# A minibinder against an Agathobacter plasmid stabilization system protein

## The starting interface

The starting design was a 90-residue minibinder that laid two helices across a plasmid stabilization system protein from Agathobacter. All structures here were modeled, and every effect on binding is a prediction, not a measurement.

Target: MKYNVDISPDAKKELNNYISGAMEFGSESVSKILDAFDECICILETTPNAGFDKLKYIPAKYKVIHLWKHYWMIFQIYEDEHCVKIDYVIDDRQNYGRFVH

Starting binder: LAKLRKELKEAFLFAYGATFKEFKKYKKKGPSKENKKIIEFLEEMMEPLLFFYLALEKQIREAAFKALIKSGGGGGMSPAEALLALKKNN

The two are predicted to dock like this:
Amino acid sequence: MKYNVDISPDAKKELNNYISGAMEFGSESVSKILDAFDECICILETTPNAGFDKLKYIPAKYKVIHLWKHYWMIFQIYEDEHCVKIDYVIDDRQNYGRFVH
Amino acid sequence: LAKLRKELKEAFLFAYGATFKEFKKYKKKGPSKENKKIIEFLEEMMEPLLFFYLALEKQIREAAFKALIKSGGGGGMSPAEALLALKKNN
């Protein structure tokens, strides 16, 4: 049974910011990010519980999956709905204080 | 199937890249009401364009997966046929 993967408005904006920034380096850079994103989506659709607790400041309800280079996606699993929601797309080099926001 | 996904991805990269280039071009122009409005429009278009592409790509993947499951039973529209139907107004 596959999970339905939704992307929050915040995560959509953050991913778009990443993609547009990468477009500065050409379409090949964006192509690699899109490939990585597709792989992540396939994992979240099938085995989202294999998510990782790598990032230090992430509240326990969240799981993380590595996207590309310094970027990670932060998600929650809603088992009752068979749904995974990607809440944020973040750079692991940045201050994580915005999670409180 | 793979050829179709590749062509869709290339079309997206071209459209998104062109929008990004126009955005940068207008950002370099001097301030004016018209330039500011165009910049905001171009900036606001990039996210919907990205997620329209991602949504379409997901549907192509799902259609291909359903066709694979049903290949023992037959029937249904191929992913290529579904994509062609989506193109009828563009």

On binder helix 1, Phe12, Leu13, Tyr16 and Phe20 covered a target surface including Ile19, Met23, Val30 and Leu34. On helix 2, Leu50, Phe51 and Leu54 met target Ile7, Leu15, Ile19 and Phe37. Binder Arg5, Lys9, Lys24 and Arg61 formed salt bridges with target acids. Each variant mutated the baseline, the best binder up to that point.

## Around target Asn16 and Ile19

The first variant combined Leu13 to Phe, Phe20 to Tyr, Met46 to Ile and Phe51 to Trp. Leu13 had touched target Ser27 and Val30; Phe20, target Ser20, Met23 and Glu24; and Phe51, target Ile7, Lys12 and Leu15. Met46 had only grazed the target. Predicted binding was greatly reduced. Tyr20 and Trp51 added hydrogen bonds to target Glu24 and the Lys12 backbone, and Trp51 reached target Phe37, so the contacts did not explain the loss.

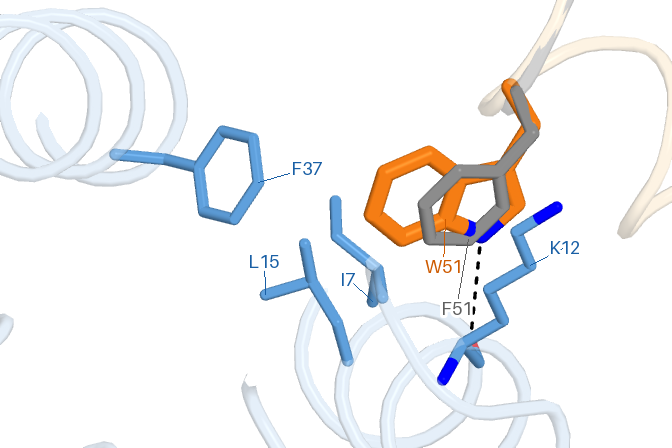
Phe51 to Trp near target Ile7, Lys12, Leu15 and Phe37, with the old side chain gray, the new one orange and the target blue. Here and below, any dashes link polar atoms that lie close in one sampled model; the text goes by what most predictions agree on, which may be fewer bonds.

Next came Glu47 to His, Leu50 to Phe and Lys58 to Ile. Glu47 had contacted target Lys12 and Asn16, Leu50 had covered target Leu15, Asn16 and Ile19, and Lys58 had hydrogen-bonded to target Asn4. This variant was predicted to bind more weakly. Phe50 kept the leucine's partners, but His47 lost target Lys12 and Ile58 made no lasting contact, suggesting a cost in polar interactions.

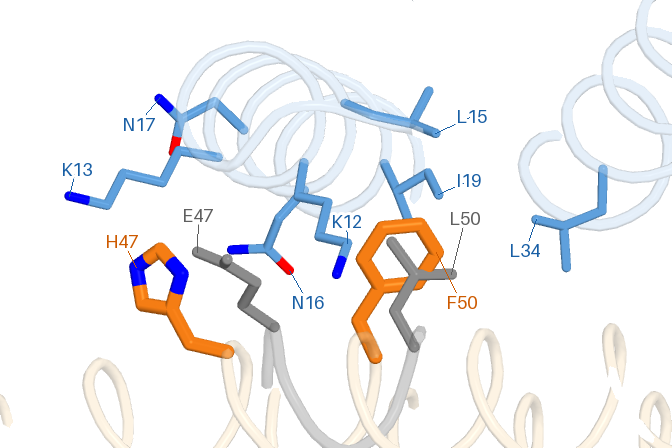
Leu50 to Phe and Glu47 to His near target Lys12, Leu15, Asn16 and Ile19.

Leu13 to Gln and Leu50 to Tyr altered the packing on target Val30 and Ile19, alongside Gly17 to Lys and Phe65 to Glu, which had brushed target Met23 and Lys2. Predicted binding was sharply reduced, and no reliable complex emerged. Polar groups may have suited these greasy patches poorly.

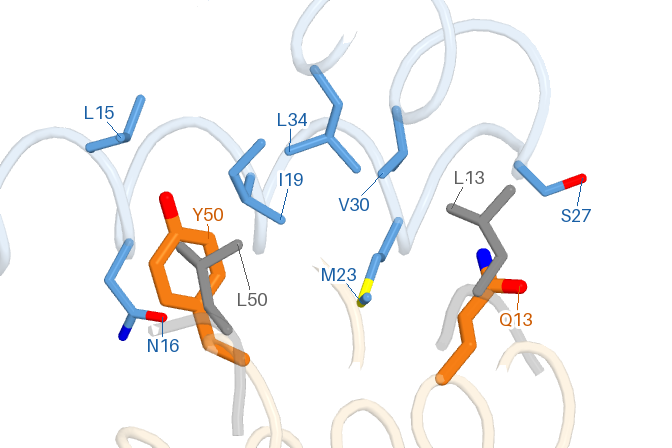
Leu50 to Tyr and Leu13 to Gln near target Leu15, Ile19, Ser27 and Val30.

Phe20 to Tyr, Glu47 to Ile, Leu50 to Ala and Arg61 to Gln changed residues touching target Met23, Asn16, Ile19 and the Asp38/Glu45 pair, respectively. The result was predicted to bind far more weakly, and its position was uncertain. Giving up both bulk at binder position 50 and charge at 61 was a plausible cause.

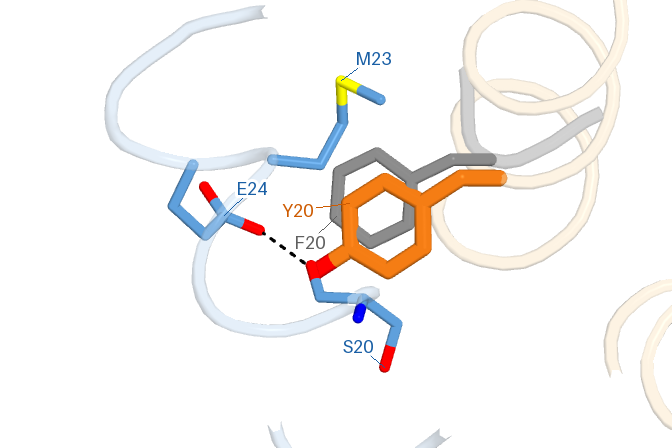
Phe20 to Tyr near target Ser20, Met23 and Glu24.

Another variant carried Lys9 to Asn, Lys24 to Arg, Met46 to Thr and Leu50 to Val. The lysines had paired with target Asp35 and Glu24, Met46 had skimmed target Asn16, and Leu50 had lain against it. Predicted binding was much reduced. Arg24 kept its salt bridge and Thr46 hydrogen-bonded to target Asn16, but Asn9 lost target Asp35 and Val50 retained only target Ile19. Both were probably too short, and Asn9 also lacked the charge.

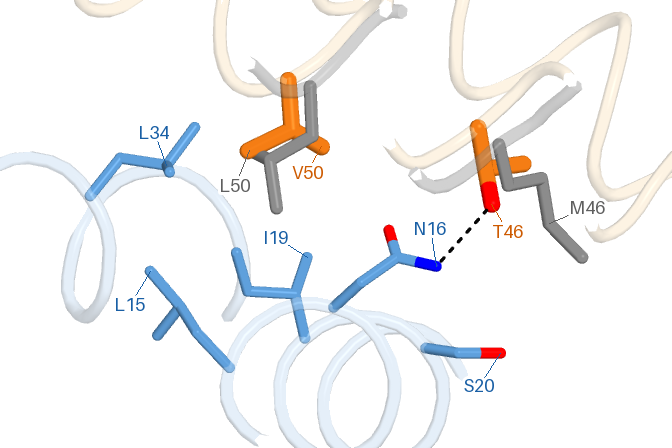
Leu50 to Val and Met46 to Thr near target Leu15, Asn16, Ile19 and Ser20.

Phe14 to Lys, Leu50 to Phe, Glu57 to Arg and Ala80 to Met followed. Only Leu50, on target Leu15, Asn16 and Ile19, had made steady contact. Predicted binding was improved, and all four mutations entered the baseline. Phe50 covered the same patch, while Arg57 formed a salt bridge to target Asp38 as binder Arg5 lost its own. Reversing a negative charge near that acid probably helped, though no mutation was isolated, and Phe50 had also appeared in a weaker variant.

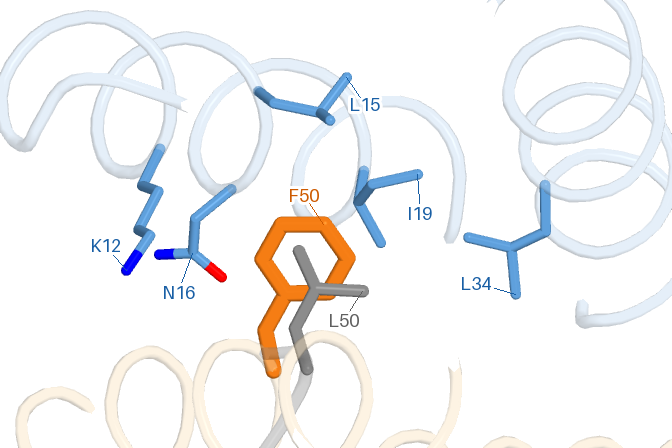
Leu50 to Phe near target Leu15, Asn16, Ile19 and Leu34.

## Around target Leu34 and Asp38

Lys9 to Arg, Phe50 to Met and Leu54 to Glu replaced side chains touching target Ser31 and Asp35, the Ile19 patch, and target Lys12 and Phe37, respectively. A large reduction in binding was predicted, and the binder shifted. Arg9 and Met50 kept their main partners, but Glu54 put a negative charge against target Phe37 and near Asp38, a likely mismatch.

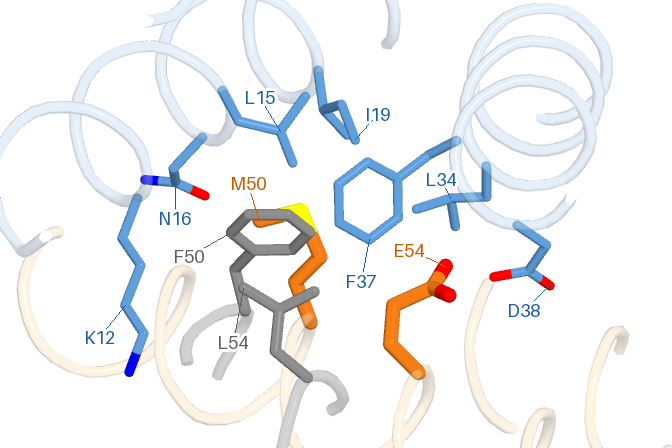
Phe50 to Met and Leu54 to Glu near target Leu15, Ile19, Phe37 and Asp38.

Lys9 to Arg recurred with Tyr53 to Phe, Glu62 to Lys and Phe65 to Met. Lys9 had paired with target Asp35, Tyr53 had touched target Leu34, and the other two had met target Lys2. This combination was predicted to bind much more weakly. Phe53 and Met65 kept their partners, while Lys62 lost the glutamate's salt bridge. Arg9 also reached target Asp38, which binder Arg61 released, so the arginines may have competed.

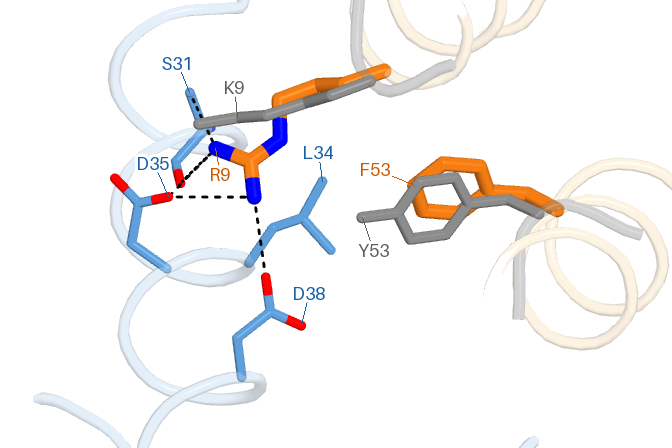
Lys9 to Arg and Tyr53 to Phe near target Ser31, Leu34, Asp35 and Asp38.

## The helix 1 face

Leu13 to Arg, Phe20 to Leu, Arg57 to Tyr and Lys87 to Met changed residues that had met target Val30, Met23, Asp38 and Cys42, respectively. Predicted binding was heavily reduced, with no dependable placement. A charge against target Val30 and removal of the Arg57 salt bridge could each have contributed.

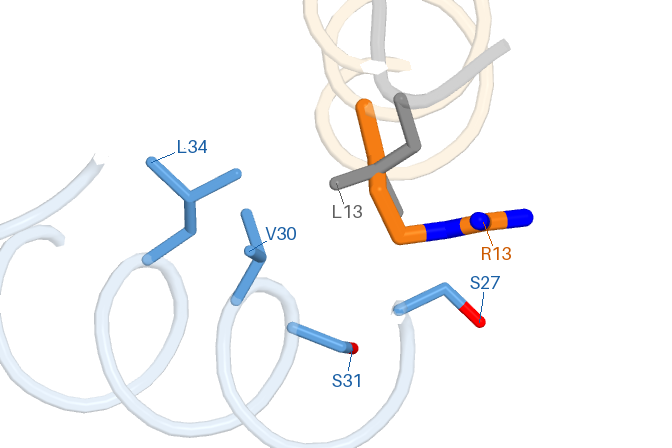
Leu13 to Arg near target Ser27, Val30, Ser31 and Leu34.

Tyr16 to Thr came with Glu47 to Tyr and Arg61 to Tyr. Tyr16 had hydrogen-bonded to target Asn16 and Ser20 while covering Ile19 and Met23. Glu47 had touched target Lys13 and Asn16, and Arg61 target Asp38 and Ile41. The variant was predicted to bind far more weakly and could not be docked with confidence. Threonine was probably too small to replace the ring, and Tyr61 could not form a salt bridge.

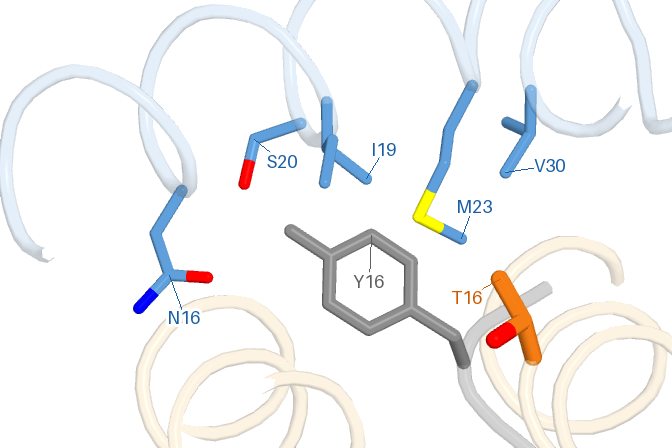
Tyr16 to Thr near target Asn16, Ile19, Ser20 and Met23.

Phe20 to Leu, Glu62 to Tyr and Pro79 to Ile altered packing on target Met23 and Glu24, a salt bridge to target Lys2 and a glancing contact with target Met1. Predicted binding was greatly reduced. Leu20 touched only target Met23, and the other two had no steady partner. Lost coverage and charge pairing were likely causes.

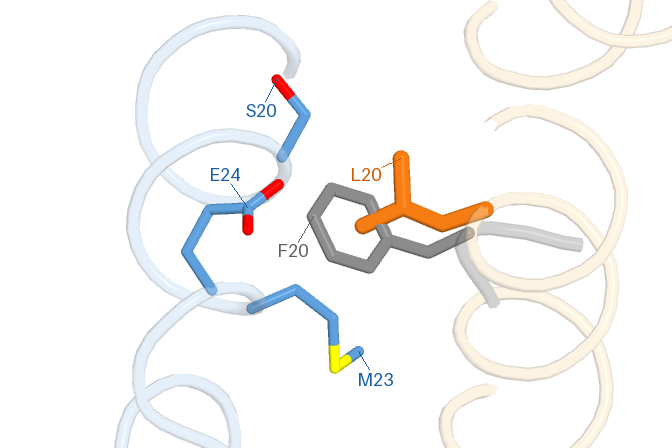
Phe20 to Leu near target Ser20, Met23 and Glu24.

## The rim and its neighbors

Lys6 to Arg, Pro48 to Ser and Lys88 to Arg involved positions with no steady target contact. The variant was predicted to bind more tightly and became the baseline. The new residues also stayed clear, leaving the gain unexplained by their contacts. Removing a proline may have steadied helix 2.

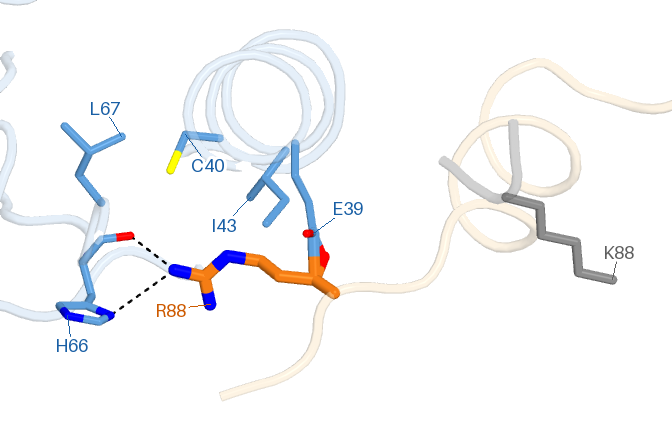
Lys88 to Arg near target Glu39, Cys40 and Ile43, with the earlier binder overlaid on the new pose.

Phe20 to Tyr and Leu54 to Phe enlarged residues lying on target Met23 and Glu24 and on target Lys12 and Phe37, while Arg88 to His changed one without a partner. Predicted binding was sharply reduced. Tyr20 hydrogen-bonded to target Glu24 and Phe54 spread over target Leu34, Phe37 and Asp38, but binder Lys9, Leu13 and Tyr16 lost contacts. The added bulk may have disturbed helix 1.

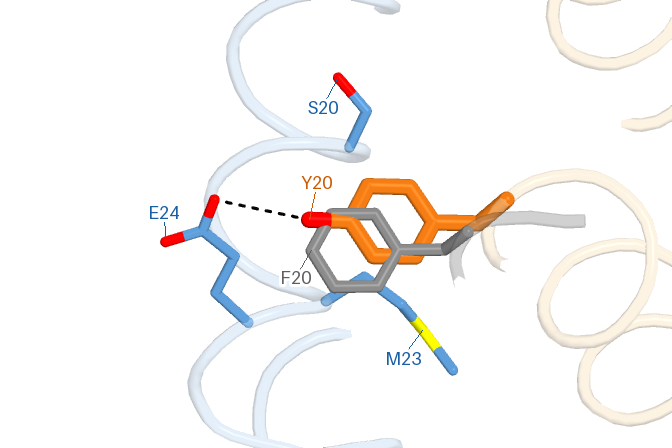
Phe20 to Tyr near target Ser20, Met23 and Glu24.

Arg5 to Tyr, Lys24 to Met and Lys70 to Ala came next. Arg5 had grazed target Asp38, Lys24 had paired with target Glu24, and Lys70 had been free. Weaker binding was predicted. Tyr5 hydrogen-bonded to target Asp38, which perhaps did not make up for the salt bridge lost with Met24.

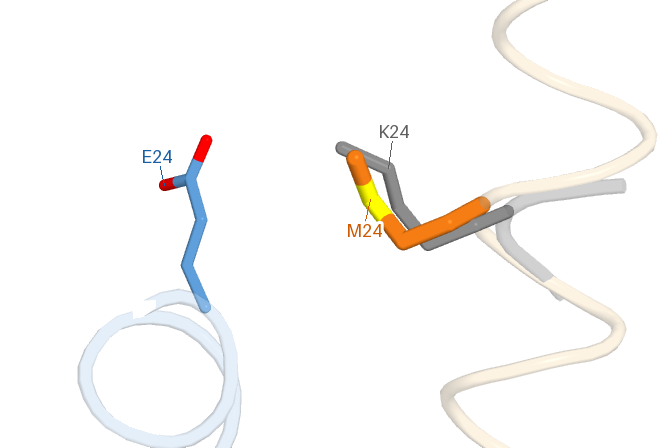
Lys24 to Met beside target Glu24.

Arg57 to Trp, Phe65 to Lys and Met80 to Ser replaced a partner of target Asp38, a ring on target Lys2 and a noncontacting residue. Predicted binding was reduced. Trp57 lay across target Phe37, Asp38 and Ile41, hydrogen-bonding to the acid, and Lys65 paired with target Glu45. These gains apparently did not offset losing the Arg57 salt bridge and binder links to target Lys2 and Asn4.

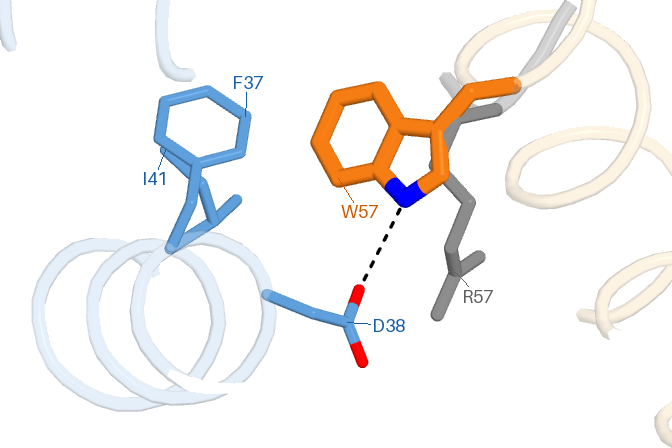
Arg57 to Trp near target Phe37, Asp38 and Ile41.

Glu7 to Ser, Lys66 to Ala and Leu86 to Met affected residues without lasting target contacts. Predicted binding was essentially unchanged, and the baseline was kept. The replacements found no partners either, which probably explained their small effect.

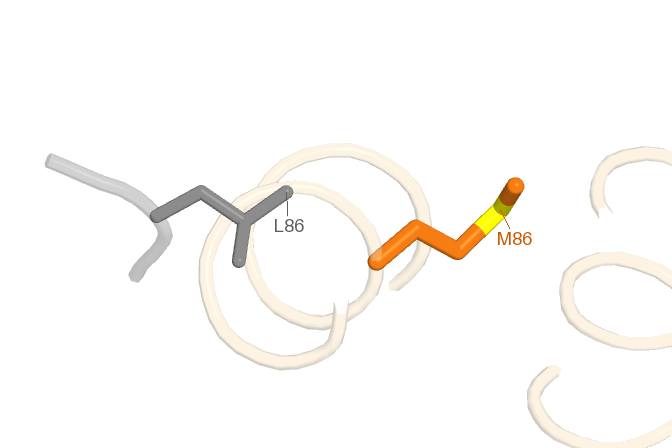
Leu86 to Met, with the earlier binder overlaid on the new pose and no target residue close enough to draw.

Arg61 to Ala accompanied Lys66 to Glu, Leu86 to Met and Lys87 to Leu. Only Arg61 had engaged the target, bridging Asp38 and Glu45 and resting on Ile41. This variant was predicted to bind more weakly. Ala61 made none of those contacts, the likeliest reason.

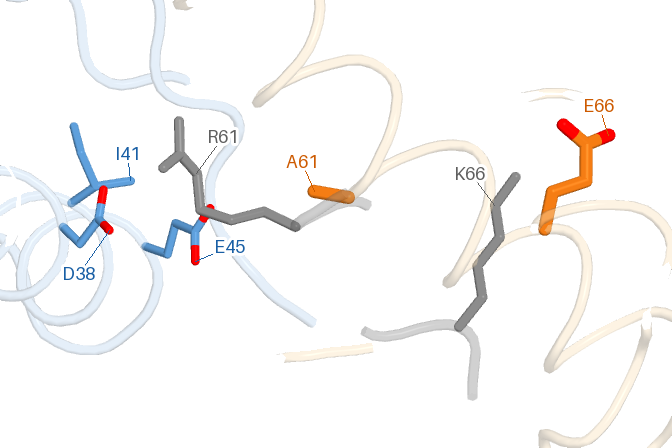
Arg61 to Ala and Lys66 to Glu, with target Asp38, Ile41 and Glu45.

## The resulting interface

The best design carried Lys6 to Arg, Phe14 to Lys, Pro48 to Ser, Leu50 to Phe, Glu57 to Arg, Ala80 to Met and Lys88 to Arg. It was predicted to bind more tightly than the start, with a confidently modeled interface.

Final binder: LAKLRRELKEAFLKAYGATFKEFKKYKKKGPSKENKKIIEFLEEMMESLFFFYLALRKQIREAAFKALIKSGGGGGMSPMEALLALKRNN

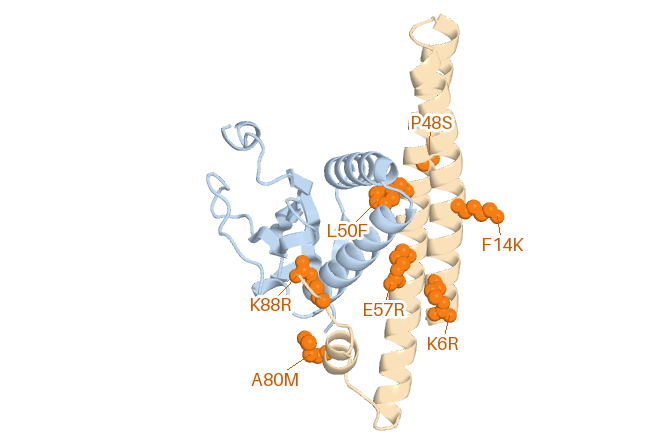
The final complex, with the target pale blue, the binder pale orange and side chains differing from the start as orange spheres.

Because mutations came in groups, preferences at single positions remained inferences. The predictions favored a hydrophobic center, with binder Leu13 on target Val30, Tyr16 and Phe20 over target Ile19 and Met23, Phe50 on target Leu15 and Ile19, and Leu54 on target Phe37. Binder Phe12 and Tyr53 on target Leu34, and Phe51 on target Lys12, completed the packing.

Around it, the predictions favored complementary charges: binder Lys9 for target Asp35, Lys24 for target Glu24, Arg57 and Arg61 for target Asp38 and Glu45, Lys58 for target Asp6, and Glu62 for target Lys2. They argued against shrinking the central side chains, placing charges among them, replacing Phe20 even with tyrosine, or trading salt bridges for extra packing.